User: The target is adenine phosphoribosyltransferase from Yersinia pseudotuberculosis serotype I, and the binder is a nanobody.

Target sequence: MTVSASKTAQQLKYIKDSIKTIPDYPKAGILFRDVTSLLENPKAYSASIELLSEHYSESGVTKVVGTEARGFLFGAPVALALGVGFVPVRKPGKLPRETISESYELEYGTDTLEIHTDSIQPGDKVLVVDDLLATGGTIEATVKLIRRLGGEVVHAAFIINLPELGGEARLTQQGIHCYSLVSFDGH

Starting nanobody: QLQLVESGGGLVQAGGSMRLSCAASGTIDNYHFGWHRQAPGKQRELVAKILVILALYDDSVKGRFTISRDNTKNTVYLQMNSLKVEDTAVYYCAALKIGSKGEHYWGQGTQVTVSS

The predicted pose of the binder on its target:
């Protein structure tokens, strides 16, 4: 263990402590992990962007994709720090140029995501960023969109992992290496 | 092919300051840079890295060293304050093109010797 590793552990604890847990939201029995309290804390927000950006600074990333809406808040600053472009993935009807779509299943119903067809080119190496990894459905759909446009995606990054929900295992089966700053047990 | 030339090294007493420069042969806008150092008998280690808007430091130099870049002069700097004997090393500038997993471009190095 180096001094750098110990310092990183202190930063991660500070980030984790900045995330408020809201019990029984949106319904009874849920522990909601609210990243907005992290966003409001400039030290925690800056540390989050620094750690994500440093982690990928030599990975050859050419684009960062973030998912609506909290993924934008972390993905865009990381893209800026790395000196690469940011590409939003949004719900239907939000993007003004030509799009493709992917749907994914929710507990009750489905949801759909879109990306501009001209934002990812063959040869792009894409980092996907979101605030939280839960079941992985949102990210899996996002990865499919990127791959349909000819982009390479093998990395996804998150502030929070909820490992008991199985999203990391699901994404690993899709060839995605996940990196999360903090984890919470119990949902 | 980007070529890098370090300068500014030399002998300095402990507690002193020194600024290293890394002059690039071309535009640097599309590169990340690092300063690495190698003490005798040791492996080369990263000291500081500068991305587009972020500077990152090894814990051993944090608060004492500052990396910066001037894209208009195609130059990267390392300001070293409160120098210690253990900072004695050859310091190397390294560049990595943004979006590349490829080989870093390295300078020839500049010697920094901190005497007590």
């Amino acid at each position: 263990m180096t001094v750098s590793a110990s310092k990183t552990a202190q930063q991660l604890k500070y980030i984790k402590d900045s995330i408020k847990t809201i019990p029984d939201y949106p319904k009874a029995g849920i522990l909601f992990r609210d990243v907005t309290s992290l966003l409001e804390n400039p030290k925690a927000y800056s540390a989050s962007i620094e750690l994500l950006s440093e982690h990928y600074s030599e990975s050859g990333v050419t684009k960062v994709v973030g998912t609506e809406a909290r993924g934008f808040l972390f993905g865009a600053p990381v893209a800026l720090a790395l000196g690469v472009g940011f590409v939003p993935v949004r719900k239907p009807g939000k993007l003004p140029r030509e799009t493709i779509s992917e749907s994914y299943e929710l507990e009750y119903g489905t949801d759909t995501l879109e990306i501009h067809t001209d934002s990812i080119q063959p040869g792009d190496k894409v980092l996907v960023v979101d605030d939280l990894l839960a079941t992985g459905g949102t990210i899996e759909a996002t990865v499919k969109l990127i791959r349909r446009l000819g982009g390479e995606v093998v990395h996804a990054a998150f502030i929070i992992n909820l490992p008991e929900l199985g999203g990391e295992a699901r994404l690993t089966q899709q060839g995605i290496h996940c990196y999360s700053l903090v984890s919470f047990d119990g949902h | 092919q980007l070529q890098l030339v370090e300068s500014g090294g030399g002998l300095v007493q402990a507690g002193g300051s020194m600024r290293l420069s890394c002059a690039a042969s071309g535009t640097i806008d599309n590169y990340h840079f690092g300063w690495h150092r190698q003490a005798p008998g040791k492996q080369r280690e990263l000291v500081a890295k500068i991305l587009v808007i972020l500077a990152l430091y090894d814990d051993s130099v944090k608060g004492r060293f500052t990396i910066s870049r001037d894209n208009t002069k195609n130059t990267v700097y390392l300001q070293m304050n409160s120098l210690k004997v253990e900072d004695t090393a050859v310091y190397y500038c390294a560049a990595l093109k943004i979006g590349s997993k490829g080989e870093h471009y390295w300078g020839q190095g500049t010697q920094v010797t901190v005497s007590s």

Where is the site?

Expert: It is a largely helical surface that includes target E50, E54, S57 and E58, plus the stretch from L80 to G83. The nanobody meets it mainly through CDR2, with help from CDR1 and CDR3. Numbering is sequential along each chain, not by an antibody scheme. All structures and effects on binding here are computed predictions, not laboratory measurements.

User: In CDR3, S100 grazes target E58 and G60, K101 rests on target S59, and H104 brushes target E58. Is S100->G/K101->P/H104->Y likely to reinforce the interaction?

Expert: No, it is predicted to stay as is. Y104 hydrogen-bonds to target E58, while P101 gives up the lysine's contact, so gains and losses may cancel. The starting design remains the incumbent, the best so far, on which the next step builds.

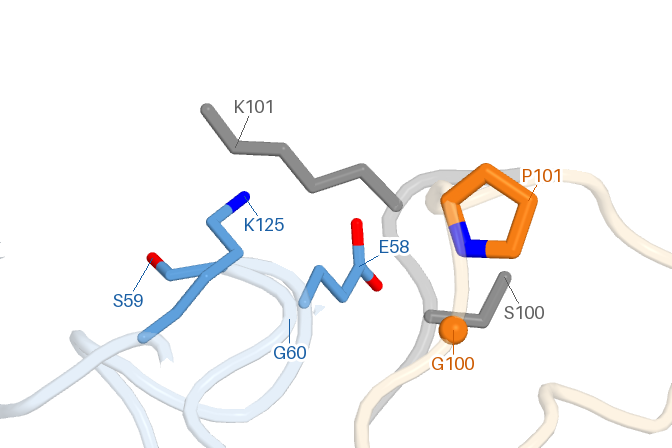
K101->P and S100->G near target E58, S59, G60 and K125, with old side chains gray, new ones orange and target residues blue. Only one of the repeated predictions is pictured each time, with dashes for its possible hydrogen bonds; the text follows the consensus of the predictions, so the two can differ.

User: Binder E103 has no lasting contact. Sort E103->D/H104->Y into stronger binder, weaker binder or no change.

Expert: No change is predicted. D103 also stays clear, and Y104 again bonds to target E58, suggesting that this bond adds little.

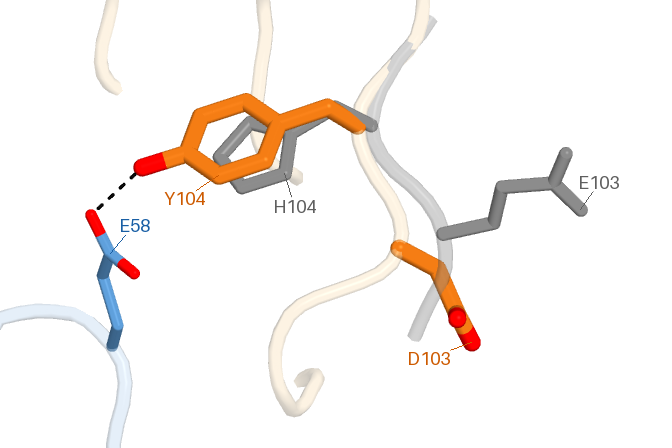
H104->Y and E103->D with target E58.

User: In CDR2, L51 lies against target S53 and S57, L56 against target E50 and E54, and D58 has no regular partner. Does L51->F/L56->K/D58->H make a better or worse binder?

Expert: A far worse one, by prediction, with no reliable placement on the target. Phenylalanine may crowd the helix, but the three mutations cannot be separated.

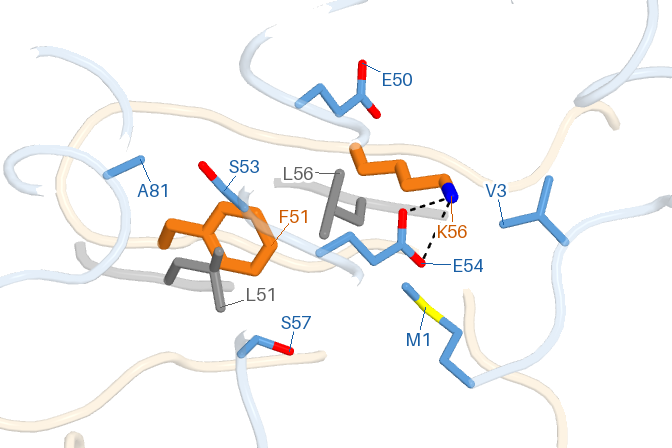
L51->F and L56->K with target E50, S53, E54, S57 and A81.

User: Tell me whether L56->I/H104->Y, at those same positions facing the target's glutamates, binds better or worse than the incumbent.

Expert: Neither; modelled binding looks about equal. I56 keeps target E54 but loses E50, and Y104 repeats its hydrogen bond. A similar hydrophobic side chain seems acceptable at 56.

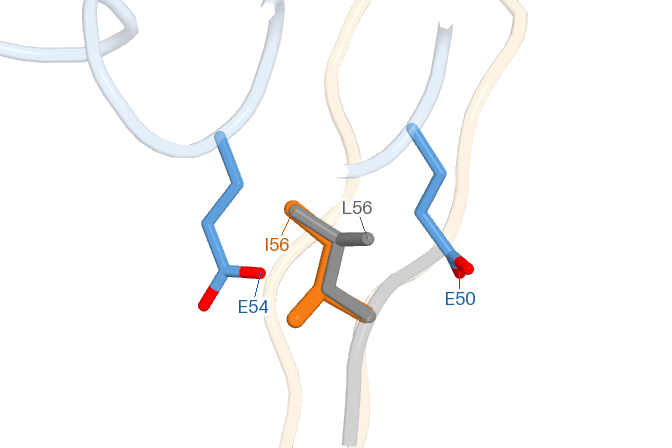
L56->I with target E50 and E54.

User: Is S100->K, replacing the serine that skims target E58 and G60, a gain-of-affinity mutation?

Expert: Yes, predicted affinity improves slightly, and it joins the incumbent. K100 only brushes target G60, while binder H32 gains a hydrogen bond to the backbone of target S57. The benefit may be indirect, or reflect positive charge near an acidic surface.

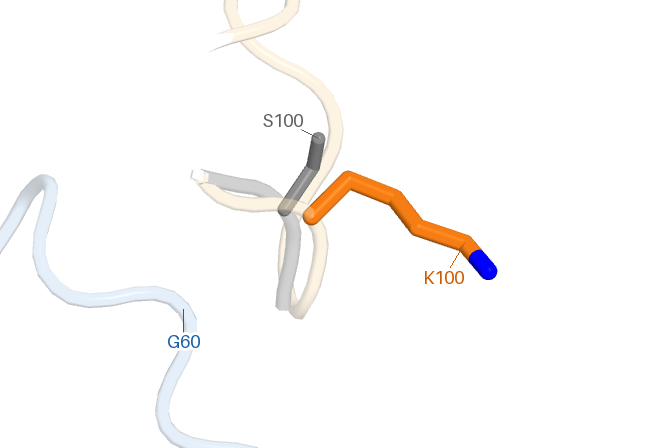
S100->K with target G60.

User: Binder K101 leans on target S59. Is K101->E likely to strengthen the interaction?

Expert: No, it is expected to stay level. E101 keeps that contact and forms a salt bridge with target K125. Exposed ion pairs often barely repay the cost of shedding water, which may apply here.

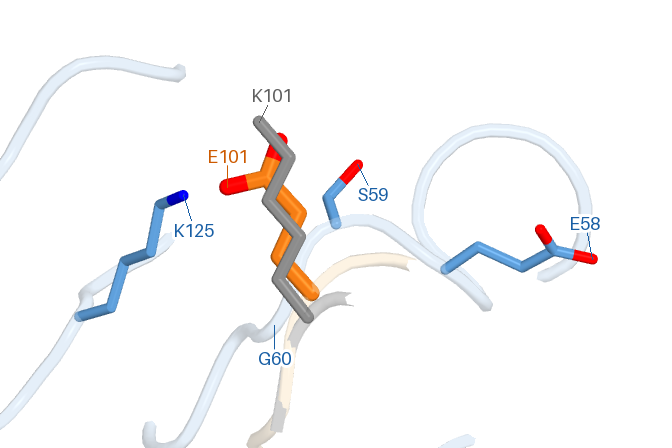
K101->E with target E58, S59, G60 and K125.

User: Binder H104 hardly reaches target E58. Where does H104->R belong: stronger, weaker or no change?

Expert: Under no change, as computed. R104 makes a salt bridge with target E58, but like tyrosine's hydrogen bond, it apparently offers no net advantage.

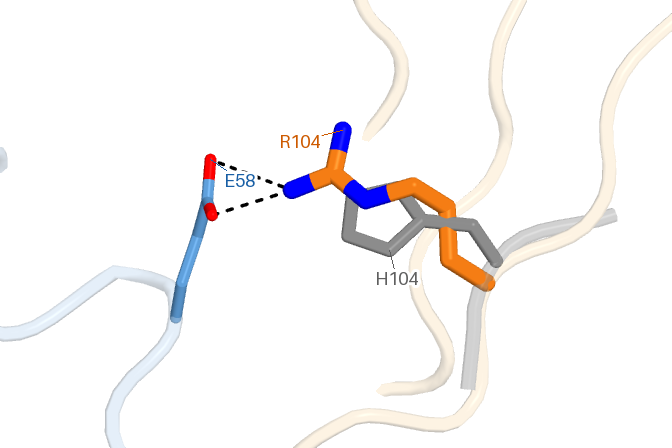
H104->R with target E58.

User: In CDR3, I98 sits against target G83. Would you assess whether I98->S makes the binder better or worse?

Expert: Worse, in the prediction. S98 hydrogen-bonds to the backbone of target L82 and G83, and binder K101 leaves target S59. The polar bonds probably fail to replace isoleucine's nonpolar bulk.

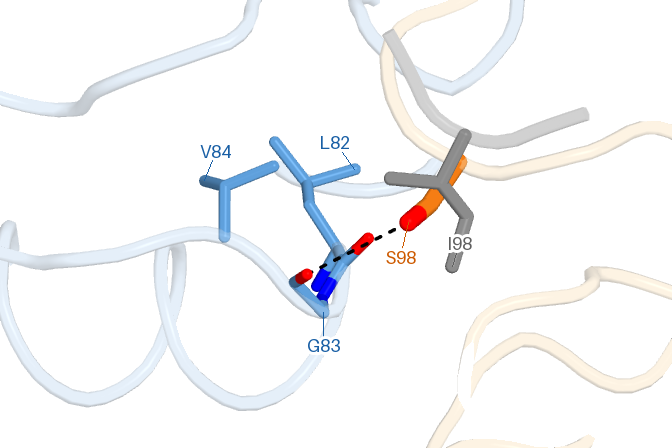
I98->S with target L82, G83 and V84.

User: In CDR2, V52 shares a backbone-to-backbone hydrogen bond with target A81 and touches G83; in CDR3, L96 contacts target E58. Does V52->T/L96->V bind better or worse than the incumbent?

Expert: Neither; predicted binding is similar. T52 adds hydrogen bonds to the backbone of target L80 and A81, and V96 still meets target E58. Binder I53 and I98 lose packing, possibly offsetting the gain.

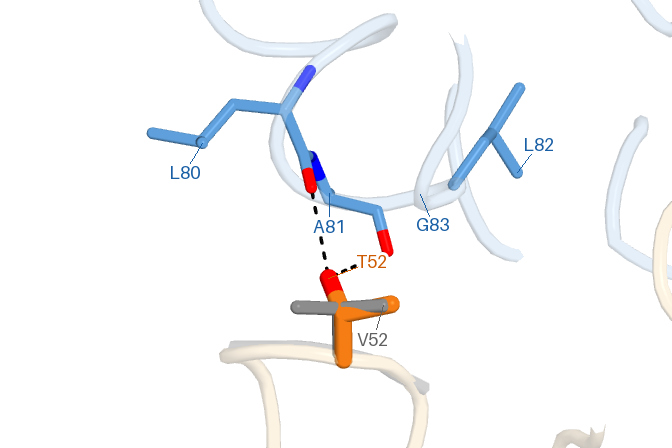
V52->T with target L80, A81, L82 and G83.

User: Near binder V52 and its bond to target A81, L54 touches target E50 and A81. In CDR3, G99 skims target G60 to T62. Does V52->Y/L54->N/G99->I raise affinity?

Expert: No, predicted affinity falls sharply, and the nanobody's position becomes uncertain. Crowding at 52, lost hydrophobic packing at 54 or lost flexibility at 99 could each contribute.

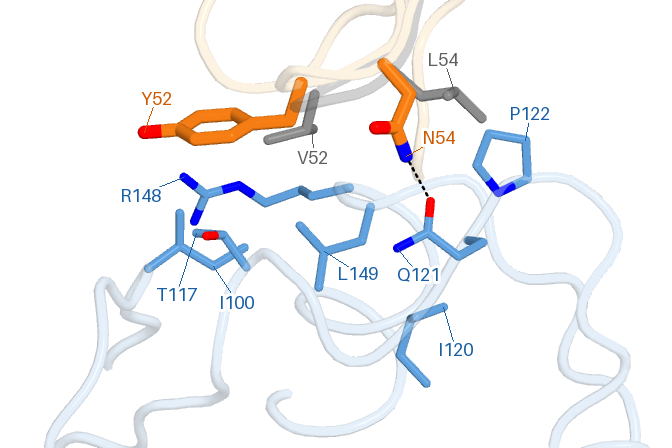
V52->Y and L54->N, with the old binder overlaid on the new pose, near target I100, T117, I120 and R148.

User: With V52 still on target A81 and G83, and L56 on target E50 and E54, is V52->T/L56->F likely to reinforce the interaction?

Expert: Yes, it is predicted to, and both mutations enter the incumbent. T52 keeps the main-chain pairing and again bonds to the backbone of target L80 and A81, while F56 covers both glutamates. Since threonine brings no gain alongside V96, the ring's broader packing may matter, but neither mutation is tested alone.

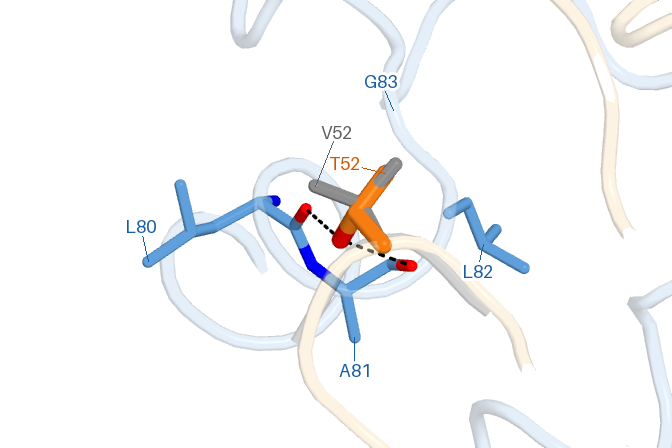
V52->T with target L80, A81, L82 and G83.

User: In CDR1, H32 bonds to the backbone of target S57 and L82. In CDR2, K49 bonds to target S57 and pairs with E58, and L54 touches target E50 and A81. Is H32->N/K49->L/L54->N stronger, weaker or unchanged?

Expert: Much weaker, as modelled, with no trustworthy binding arrangement. Changing a hydrogen-bonding ring, a complementary charge and a hydrophobic contact together probably removes too much support.

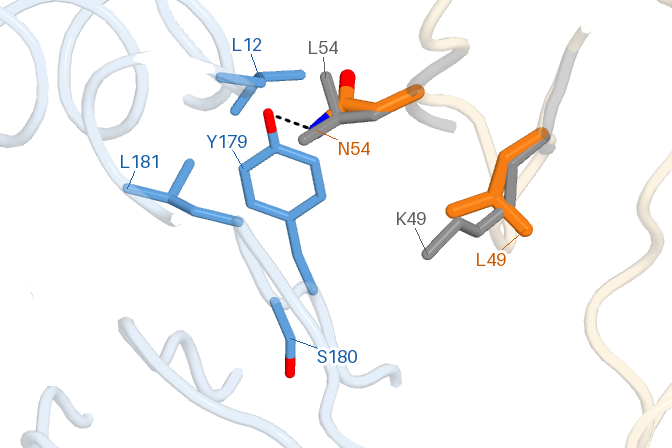
L54->N and K49->L, with the old binder overlaid on the new pose, near target L12, Y179, S180 and L181.

User: Binder N30, A55 and K97, one in each CDR, have no persistent contacts. Does N30->R/A55->P/K97->R give a better or worse binder?

Expert: A slightly better one is predicted, and it becomes the incumbent. R30 hydrogen-bonds to the backbone of target G83, R97 grazes target S57, and P55 stays clear. The pose shifts: binder H32 switches to the backbone of target A81, while framework H36 meets target M1 and framework E45 pairs with target K7. The gain may come from this reseating as a whole.

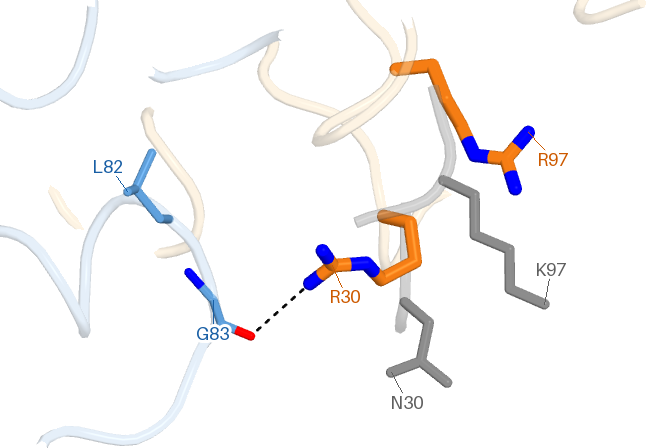
N30->R and K97->R with target L82 and G83.

User: Now T52 bonds to and rests on target A81, and F56 lies on target E50. Tell me whether T52->H/F56->R binds better or worse.

Expert: Far worse, by prediction. H52 touches target L80 and G83, and R56 forms a salt bridge with target E54, but the nanobody moves and loses those H36 and E45 contacts. A ring may fit poorly at 52, or 56 may need hydrophobic packing more than charge.

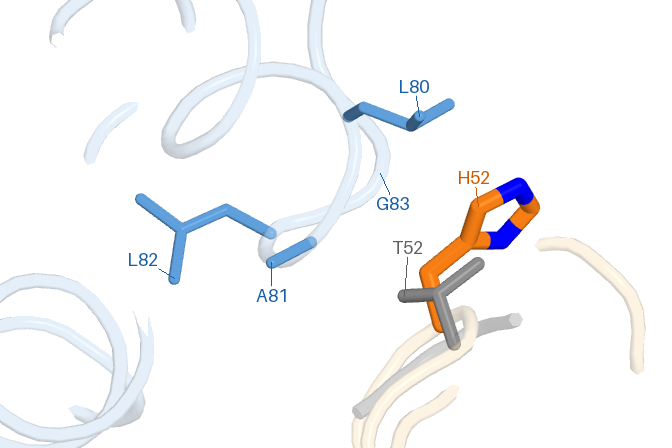
T52->H with target L80, A81, L82 and G83.

User: Binder I53 contacts target L80, I98 brushes target S57 and L82, and H104 now hydrogen-bonds to target E58. Is I53->Y/I98->S/H104->R a gain in affinity?

Expert: No, it reduces predicted affinity. Y53 lies on target L80 and A81, S98 skims target L82 and G83, and R104 pairs with target E58. The pose shifts and binder R30 loses its bond. Serine 98 is a plausible cause, given its earlier result alone.

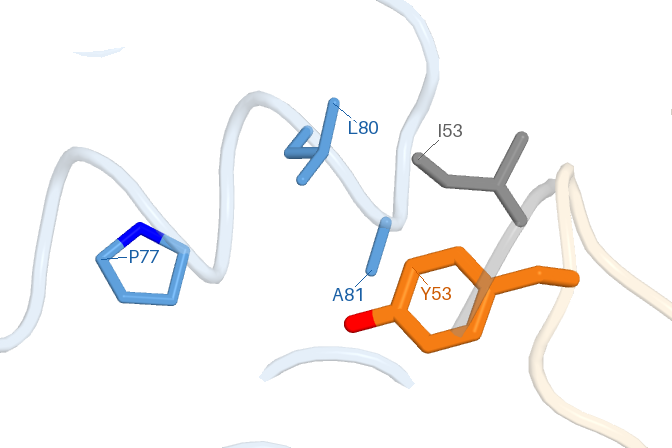
I53->Y with target P77, L80 and A81.

User: In CDR1, R30 bonds to target G83 and F33 just reaches target M1. Is R30->N/F33->L likely to reinforce the interaction?

Expert: No, it is expected to undermine it. Neither new residue holds a contact, and the nanobody shifts, losing the H36 and E45 contacts. That fits R30 steadying the pose, though F33 could also support the fold.

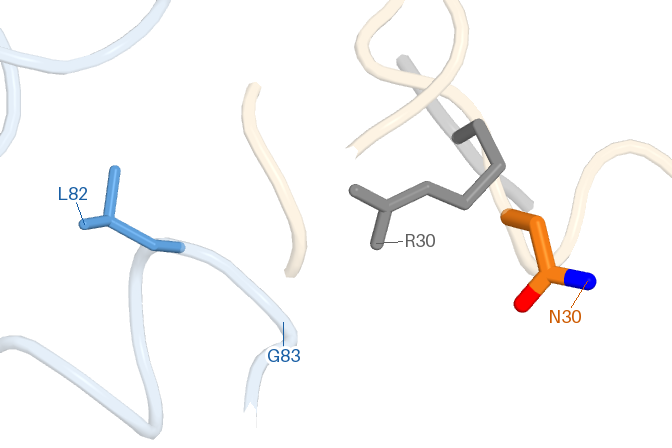
R30->N with target L82 and G83.

User: How would you sort T52->I, which replaces the threonine bonded to target A81: stronger, weaker or no change?

Expert: No change in computed binding, so threonine stays. I52 rests against target G83 without that bond, suggesting that a beta-branched shape matters more than the hydroxyl.

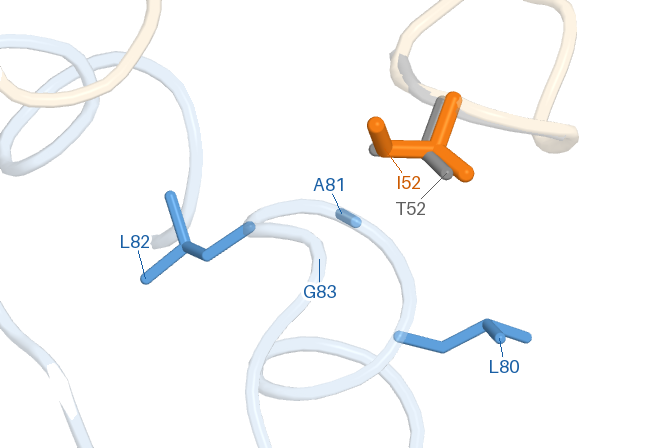
T52->I with target L80, A81, L82 and G83.

User: Binder L51 and T52 both sit on target A81. Does L51->F/T52->F make a better or worse binder?

Expert: A far worse one, as predicted. F51 spreads over target S53, E54, S57 and A81, and F52 meets target L80 and G83. Yet binder R30 and H32 lose their hydrogen bonds and E45 its salt bridge, so the rings may pry neighbouring contacts apart.

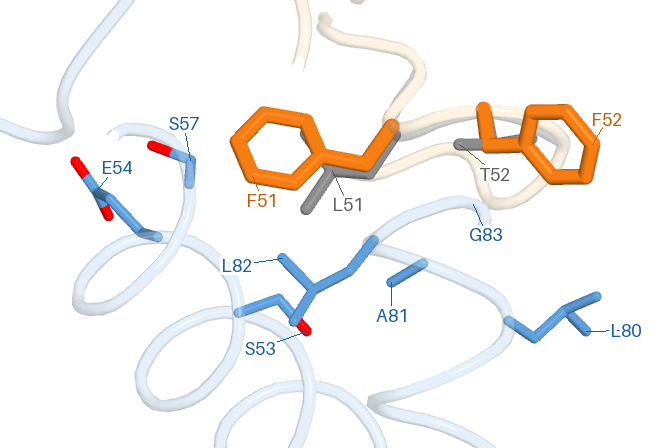
L51->F and T52->F with target S53, E54, S57 and L80 to G83.

User: Binder I53 leans on target L80. Does I53->M bind better or worse than the incumbent?

Expert: Neither; expected binding is about equal. M53 holds no stable contact, while binder H32 gains a bond to target S57 and H36 leaves target M1. Isoleucine's packing here seems dispensable.

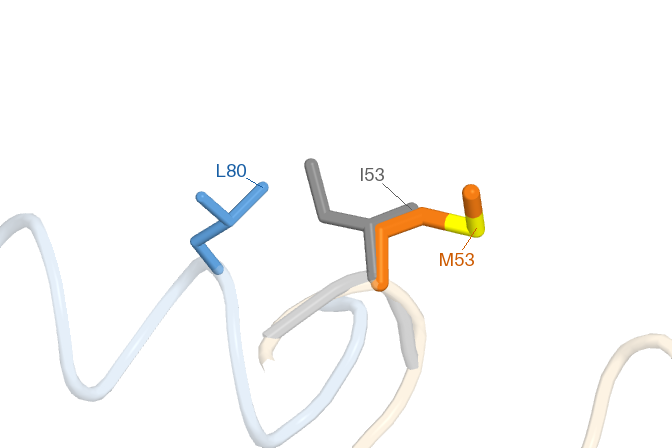
I53->M with target L80.

User: Which design is best overall?

Expert: The incumbent carrying N30->R/V52->T/A55->P/L56->F/K97->R/S100->K. It is predicted to bind far better than the start, with a confidently modelled interface.

Final sequence: QLQLVESGGGLVQAGGSMRLSCAASGTIDRYHFGWHRQAPGKQRELVAKILTILPFYDDSVKGRFTISRDNTKNTVYLQMNSLKVEDTAVYYCAALRIGKKGEHYWGQGTQVTVSS

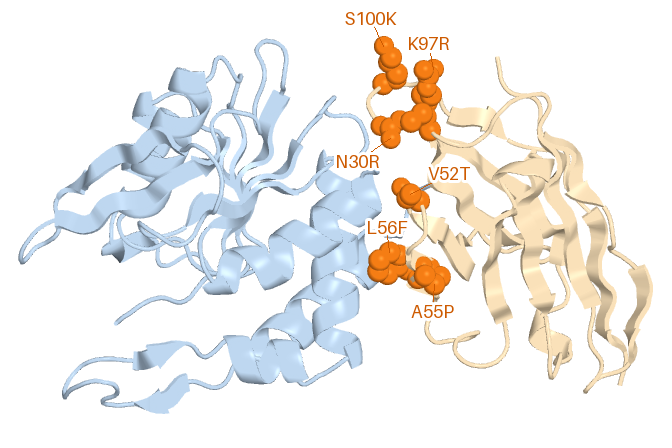
The whole final complex, with the target pale blue, the binder pale orange and side chains that differ from the start as orange spheres.

User: What does this target want from a binder?

Expert: The predictions favor a compact CDR2 against target L80 and A81: leucine at 51 and 54, a beta-branched residue at 52, and isoleucine or methionine at 53. Binder R30 and H32 add hydrogen bonds to the backbone of target G83 and A81.

On the acidic stretch, they favor a hydrophobic residue at 56, phenylalanine in the best design, with K49 pairing with target E50 and E54. CDR3 holds target S57 and E58 through L96, G99, G102 and H104, and isoleucine is preferred to serine at 98. Acidic binder residues complete the interface, E45 and D58 meeting target K7 and D59 meeting target K43, though none is tested alone.

The predictions disfavor designs with rings at 51 or 52, positive charge at 56, or asparagine at 54, although that evidence comes from combined mutations. Extra salt bridges from 101 or 104 bring no predicted gain, so a new contact does not by itself make a better design.